Mutational analysis of a nanobody against a ribonuclease P protein

The surface considered here belongs to the ribonuclease P protein component of Candidatus Uhrbacteria. It spans strands, loops and parts of neighboring helices, and mixes nonpolar side chains with arginines. All structures and binding effects described below are computed, and none has been measured.

Target sequence: MLTRPQRLVREEDFTRVYRRGRQARGGWLTLRVGPGLRGQTRFGIVVPNAVVARAVNRNRIRRQLRALIAHEFSTFPNGFDCIFQVHASPPRTMAEIKAEFMQVREKLNRHS

Starting nanobody (VHH) sequence: EVQLVESGGGLVQAGGSLRLSCVASGITSSDNIMAWYRQPPGNERDWVATIGGDRTNYADSVKGRFTVSRDNAKNTLYLQMNSLEPEDTATYYCWDLNVAIWGQGTLVTVSS

Structure prediction before any mutation:
């Protein structure tokens, strides 16, 4: 579970990452990373109503992504602000969600 | 192959100044996100500063004393360190988000 200091919550921080961040785009998930304002890397998750219409489904994908962030990004260097944006209908299983999560993470780490 | 080489470290008295350099081979993007970290003796690496595009961010402990900058034509990241304190003693590393590699580090020792 992400702690409060690890969560990206302010609108201006989202805007900064969105406009100035590097991105890696997958089939349904995009990862954006920009310079952070604090020492600990922070993460935000965006699940638009237009993409995932039912709240129960939005809450499910948010929980799944938070779990993956907590587990798979523990070694990511501090000092960044990161946004995971769902841009198309996500799959339902954790295995499929993890596969795309790892793909966008790897794309970002190799080159833009 | 990409390499990051830090230089400019040394012994300096408290209150003094140093400028660190990090030369990156094979990296020419003006929007590249790079950062400085430091590892005090016997401790974990801590974030110092990040630069991406035209934005910079600093750890609270160095804000106002340190300035990160870069010369994209030379593929060089700089850290100007002023008003140095003994607590700034550490090996300083640069890190590049796109290739996810660390440099070798350069030792800064601040004597009281």
């Amino acid at each position: 579970m992400l702690t409060r200091p690890q969560r990206l919550v302010r609108e201006e921080d989202f805007t900064r990452v969105y406009r100035r961040g590097r991105q890696a785009r997958g089939g349904w998930l995009t990862l954006r990373v920009g310079p952070g304002l604090r020492g600990q890397t922070r993460f935000g998750i965006v699940v638009p109503n237009a993409v995932v219409a039912r709240a129960v489904n939005r809450n499910r994908i948010r929980r799944q992504l938070r779990a993956l962030i907590a587990h798979e990004f523990s070694t990511f260097p501090n000092g960044f602000d990161c946004i995971f944006q769902v841009h198309a209908s996500p799959p339902r299983t954790m295995a499929e969600i993890k596969a795309e999560f790892m793909q966008v993470r790897e794309k970002l780490n190799r080159h833009s | 192959e990409v390499q990051l080489v830090e230089s400019g470290g040394g012994l300096v008295q408290a209150g003094g100044s140093l400028r660190l350099s990090c030369v990156a081979s094979g990296i020419t993007s003006s929007d590249n996100i790079m950062a400085w970290y430091r590892q005090p003796p016997g401790n974990e690496r801590d974030w110092v500063a990040t630069i991406g595009g035209d934005r910079t961010n600093y750890a609270d402990s160095v804000k106002g004393r340190f300035t990160v900058s870069r010369d994209n034509a030379k593929n060089t990241l700089y850290l100007q360190m002023n008003s140095l304190e003994p607590e700034d003693t550490a090996t300083y590393y640069c890190w590049d988000l796109n290739v996810a590699i660390w440099g070798q580090g350069t030792l800064v020792t601040v004597s009281s």

Residues are numbered sequentially along each chain, without an antibody numbering scheme. Every mutation is in the binder, and each variant is compared with its parent, the best design up to that point. The starting design cannot be placed reliably on the target, so its residues have no assignable contacts.

Variant 1 carries W95L and V99L, replacing an aromatic ring and a small branched side chain in CDR3 with leucines. The predicted effect on binding is unfavorable. No dependable pose emerges to explain it.

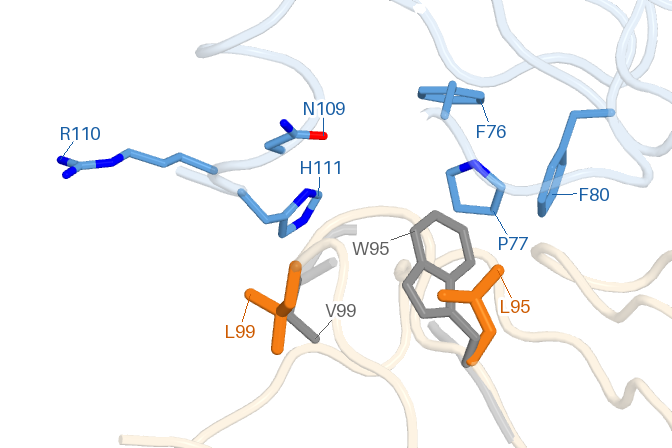
W95L and V99L are shown with old side chains in gray, new ones in orange, and target residues including Phe76, Phe80 and His111 in blue. The close-ups each come from a single predicted structure, whose polar contacts are dashed; a bond that most other predictions lack is treated as absent in the text.

Variant 2 places flexible methionines in CDR1 and CDR3 through I33M and W95M. Following these mutations, the nanobody is predicted to bind more weakly, and its placement remains uncertain.

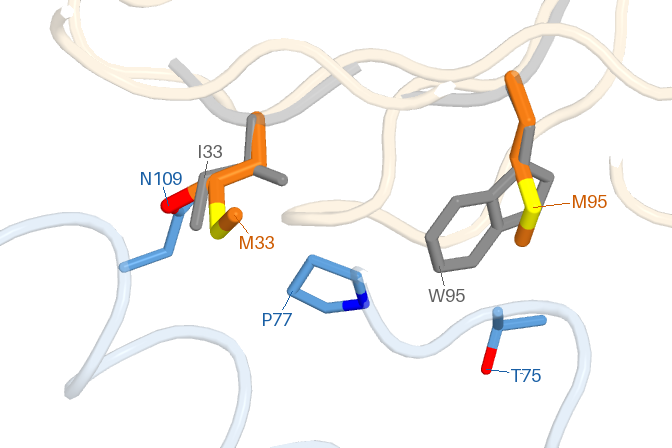
I33M and W95M appear near target Thr75, Pro77 and Asn109, with the parent overlaid on the variant's pose.

Variant 3 alters CDR2 with T50P, which constrains the backbone, and Y58W, which enlarges a ring. With both present, the hold on the target is expected to loosen. There are again no reliable contacts to interpret.

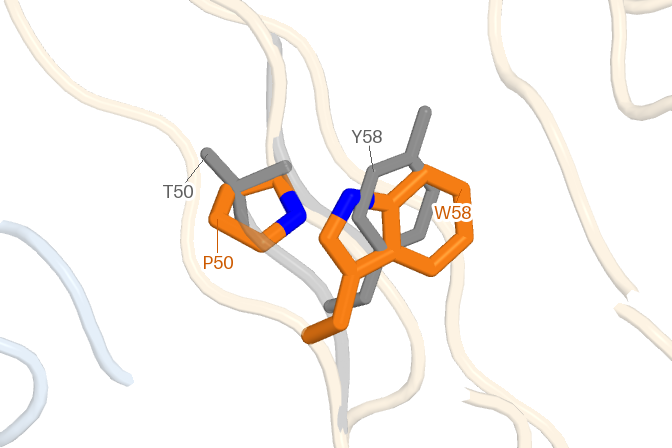
T50P and Y58W appear with the parent overlaid and no target residue close enough to draw.

Variant 4 combines N57L, removing an amide from CDR2, with L97Y, adding a ring to CDR3. It likely ranks below the parent in predicted binding, and its pose is unresolved.

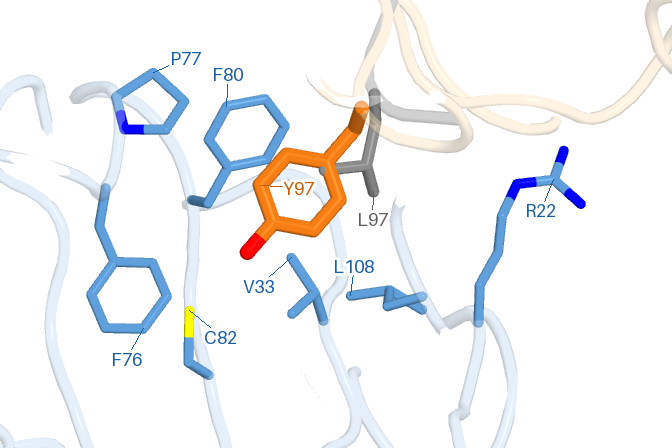
L97Y is shown among target residues including Val33, Phe76, Phe80 and Leu108.

Variant 5 shortens one CDR3 side chain with L97A and exchanges its polar neighbor with N98T. In the model it holds the target more loosely than the parent does, without settling on a site.

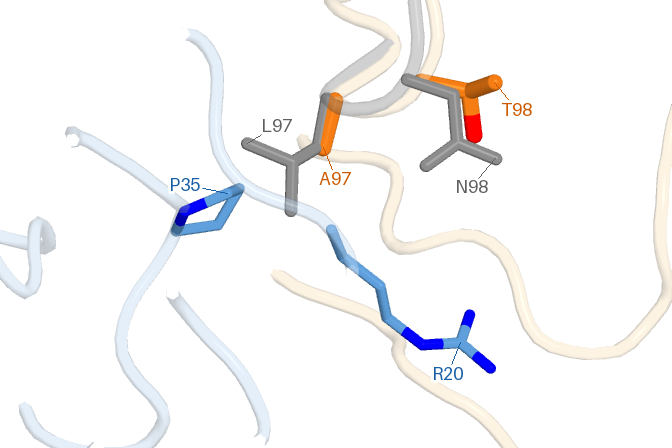
L97A and N98T appear near target Arg20 and Pro35, with the parent overlaid.

Variant 6 changes all three CDRs through S29V, G52R and W95Q. The computed effect is unfavorable, and the pose is uncertain. Leucine, methionine and glutamine have each replaced binder Trp95 in a poorer variant, which suggests a use for the ring, although each comes with other mutations.

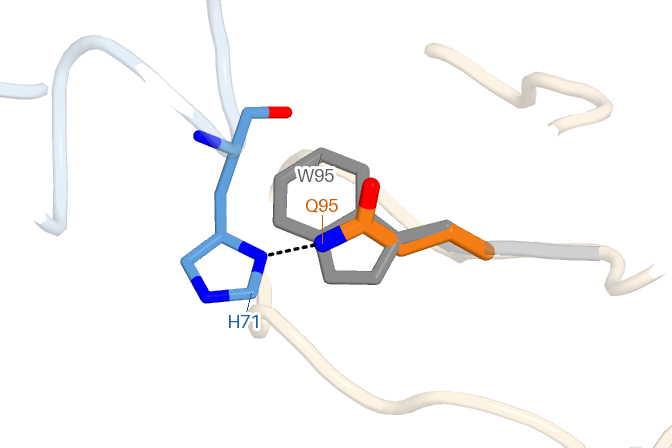
W95Q appears beside target His71, with the parent overlaid.

Variant 7 removes a CDR1 side chain with I33G and adds a CDR2 ring with N57Y. Predicted binding is weaker, with no trustworthy pose to show why. The starting design remains the parent.

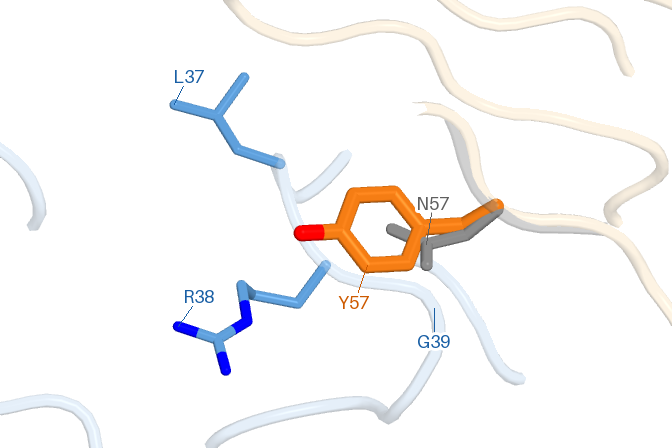
N57Y appears near target Leu37, Arg38 and Gly39, with the parent overlaid.

Variant 8 carries R55W, exchanging a positive charge in CDR2 for an indole, and N98D, adding a negative charge to CDR3. With this pair present, the hold is expected to tighten greatly, and the variant becomes the parent. A defined pose now has binder Trp55 lying against target Arg20 and Pro35. Binder Asp98 forms salt bridges with target Arg22 and Arg110, and its backbone hydrogen-bonds to those of target Arg110 and His111. Both mutations plausibly improve the charge match with this arginine-rich surface, but their contributions cannot be separated.

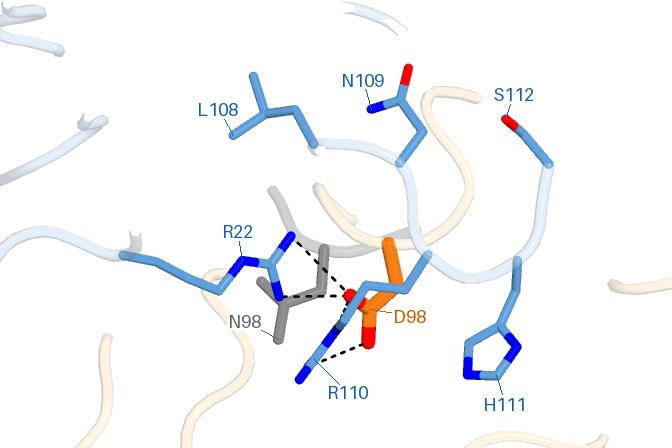
N98D is shown with target Arg22 and the stretch from Leu108 to Ser112.

Variant 9 introduces G52Q and N57Q in CDR2. In the parent, Gly52 has no steady contact, while Asn57 hydrogen-bonds to the backbone of target Gly36. The variant ranks above the parent as a predicted binder, and both mutations are kept. Binder Gln52 bonds to the backbone of target Arg20 and touches Pro35, and binder Gln57 lies along target Pro35, Gly36 and Leu37. The longer side chains probably help by reaching more of this surface. Elsewhere, binder Asp31 gains a salt bridge to target Arg22, while binder Ser29 loses its hydrogen bond to target Arg110 and binder Asp98 its salt bridge to the same residue.

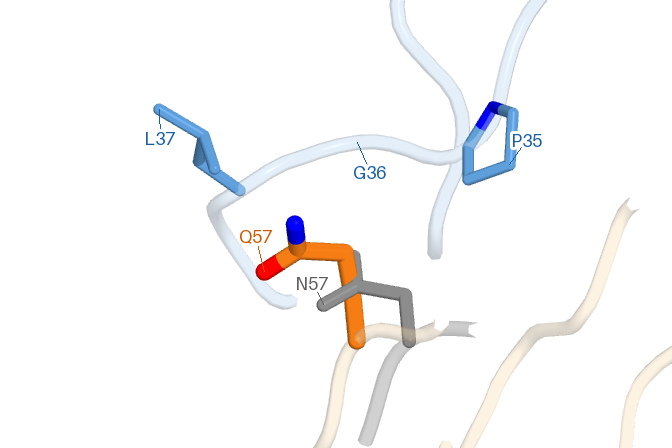
N57Q is shown beside target Pro35, Gly36 and Leu37.

Variant 10 combines I33L, T56A and V99L. The parent's Ile33 rests on target Val33, Gly34, Pro35 and Phe80, its Thr56 has no steady partner, and its Val99 only grazes target His111. After these mutations the modelled grip is tighter, and all three are carried forward. Binder Leu33 keeps the old contacts and adds target Arg22, binder Leu99 settles against target His111, and binder Thr50 regains a contact with target Phe80 lost in variant 9. The leucines may fill the interface better, though neither is tested alone.

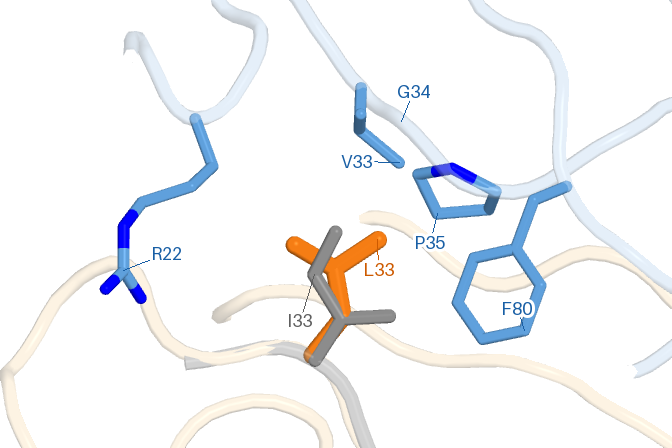
I33L is shown with target Arg22, Val33, Gly34, Pro35 and Phe80.

Variant 11 carries I51V and D98Y. Binder Ile51 just brushes target Pro35, and binder Asp98 pairs with target Arg22. The predicted effect is unfavorable, and the parent stays. The new Tyr98 lies against target Arg22 and Arg110, with a backbone hydrogen bond to the latter, but the salt bridges from binder positions 98 and 31 both disappear. Aromatic contact seems a poor substitute for charge pairing here.

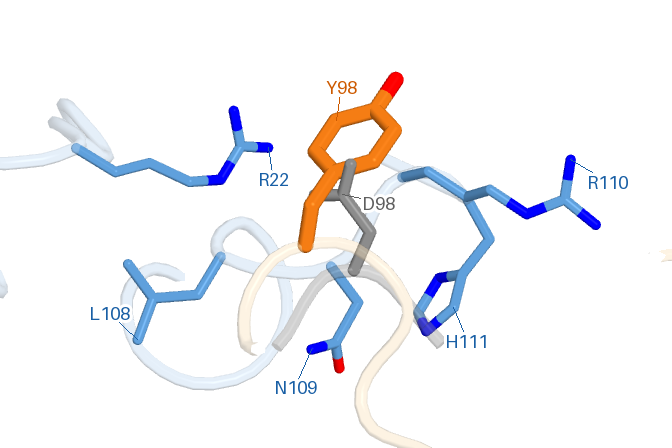
D98Y is shown with target Arg22 and the stretch from Leu108 to His111.

Variant 12 introduces I27T and T50L. Binder Ile27 makes marginal contact with target His111, whereas binder Thr50 sits against target Pro35 and Phe80 and hydrogen-bonds to the Gly79 backbone. Following these mutations, the nanobody is predicted to bind far more weakly. The defined pose is lost, possibly because leucine is bulkier than threonine and lacks its hydroxyl.

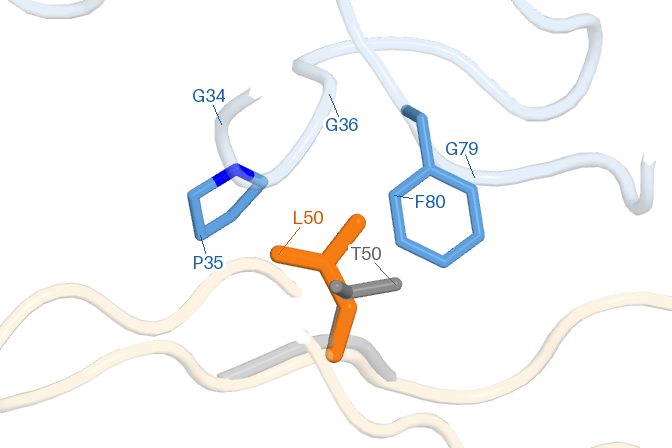
T50L is overlaid on the parent's pose near target Pro35, Gly79 and Phe80.

Variant 13 combines L33I, A35V and A100L. Binder Leu33 spans target Arg22, Val33 to Pro35, and Phe80, while binder Ala35 and Ala100 scarcely reach target Phe80 and Asn109, respectively. With these mutations, the hold is expected to loosen greatly. The new Val35 meets target Phe80 and the new Leu100 meets target Leu108 and Asn109, but the pose shifts. Binder Ile33 retains only target Pro35, and binder Thr50 loses its hydrogen bond. Since isoleucine fits position 33 in variant 9, the added bulk at the former alanines may be what displaces the binder.

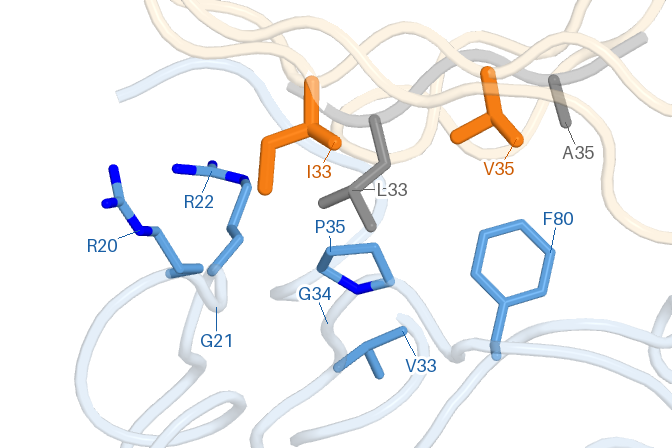
L33I and A35V are shown with target residues including Arg22, Val33, Pro35 and Phe80.

Variant 14 carries D31N, T50V and D54G. Binder Asp31 and Asp54 form salt bridges with target Arg22 and Arg20, respectively, and binder Thr50 bonds to target Gly79. The variant ranks far below the parent in predicted binding and cannot be placed reliably. Valine matches threonine in size, so the missing hydroxyl and charges are likelier causes than crowding.

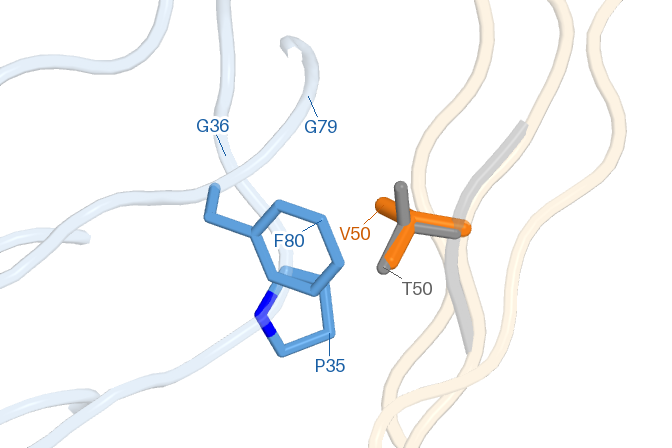
T50V is overlaid on the parent's pose near target Pro35, Gly36, Gly79 and Phe80.

Variant 15 introduces I27V and L97V. Binder Ile27 is peripheral, while binder Leu97 contacts target Phe76 and Leu108 and makes a backbone hydrogen bond to Asn109. After these mutations, the modelled hold is much looser than the parent's. The pose shifts, the new Val97 touches target Phe80 instead, and binder Trp55 leaves target Arg16 and Val17. Valine may be too short to fill the leucine's place.

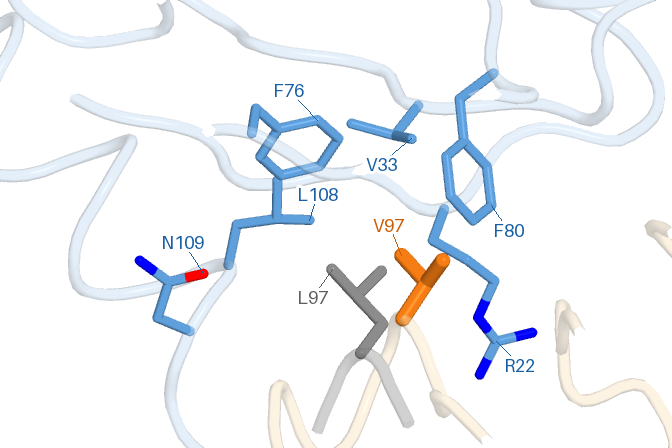
L97V is shown with target residues including Phe76, Phe80, Leu108 and Asn109.

Variant 16 carries L33M and L97F, replacing the leucines that meet the target around Val33 and at Phe76 and Leu108. The computed effect is strongly unfavorable. Binder Met33 loses target Arg22, and binder Phe97 gains target Arg22, Val33 and Phe80 but gives up Phe76. Binder Thr50 loses its contacts with target Pro35, Gly79 and Phe80, suggesting that the new side chains prop that part of the interface apart.

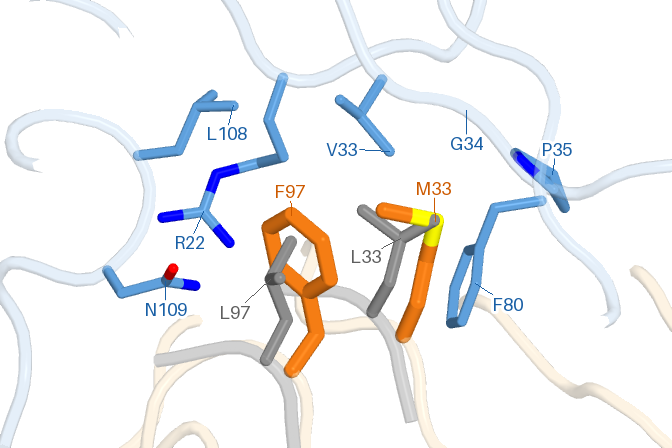
L33M and L97F are shown with target residues including Arg22, Val33, Phe80 and Leu108.

Variant 17 pairs I27D, at the position bordering target His111, with L97V, at the contact with target Phe76 and Leu108. Predicted binding is far weaker, and no reliable pose remains. This agrees with a need for leucine at binder position 97, although both L97V variants also change Ile27.

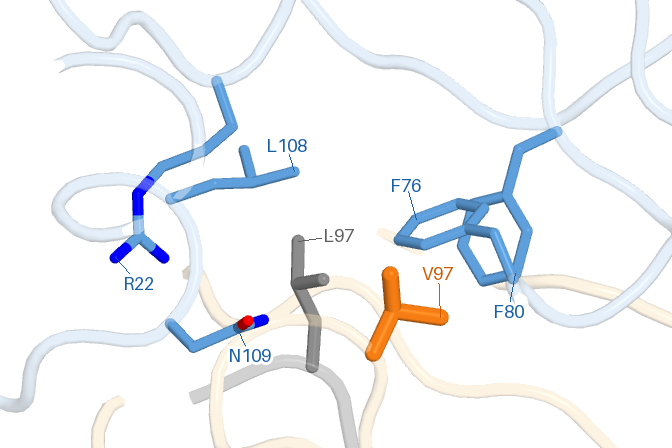
L97V is overlaid on the parent's pose near target Phe76, Phe80 and Leu108.

The best design overall is variant 10, which carries I33L, G52Q, R55W, T56A, N57Q, N98D and V99L. It is predicted to bind far better than the starting design, through a confidently modelled interface.

Final sequence: EVQLVESGGGLVQAGGSLRLSCVASGITSSDNLMAWYRQPPGNERDWVATIQGDWAQYADSVKGRFTVSRDNAKNTLYLQMNSLEPEDTATYYCWDLDLAIWGQGTLVTVSS

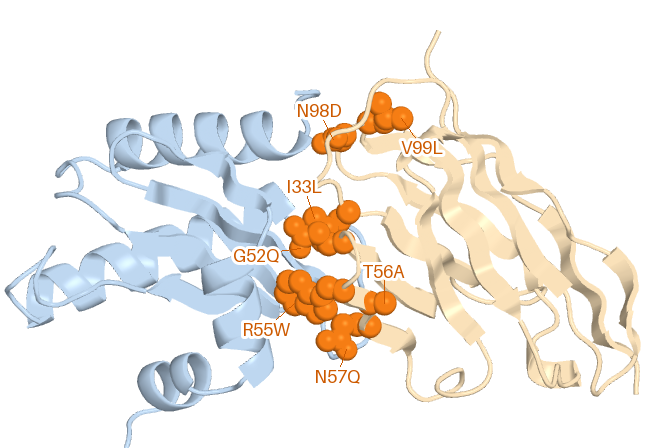
The final complex shows the target in pale blue, the binder in pale orange, and side chains that differ from the start as orange spheres.

The predictions favor a binder that combines closely fitted nonpolar side chains with acids facing the target's arginines. Binder Leu33, Trp95 and Leu97 cover the patch around target Val33, Phe76, Phe80 and Leu108, and binder Leu99 meets target His111. The binder's framework residues Tyr37, Trp47 and Trp102 line the target loop from Pro77 to Gly79, while its Gln52, Trp55 and Gln57 surround target Pro35. Aspartates at binder positions 31 and 98 pair with target Arg22, and one at 54 pairs with target Arg20. Binder position 50 appears to need a small side chain able to hydrogen-bond to the backbone of target Gly79.

The predictions disfavor removing these acids, replacing binder Thr50, making position 97 smaller or aromatic, and adding bulk at positions 35 and 100. Because every variant carries several mutations, each of these preferences is an inference from combined changes.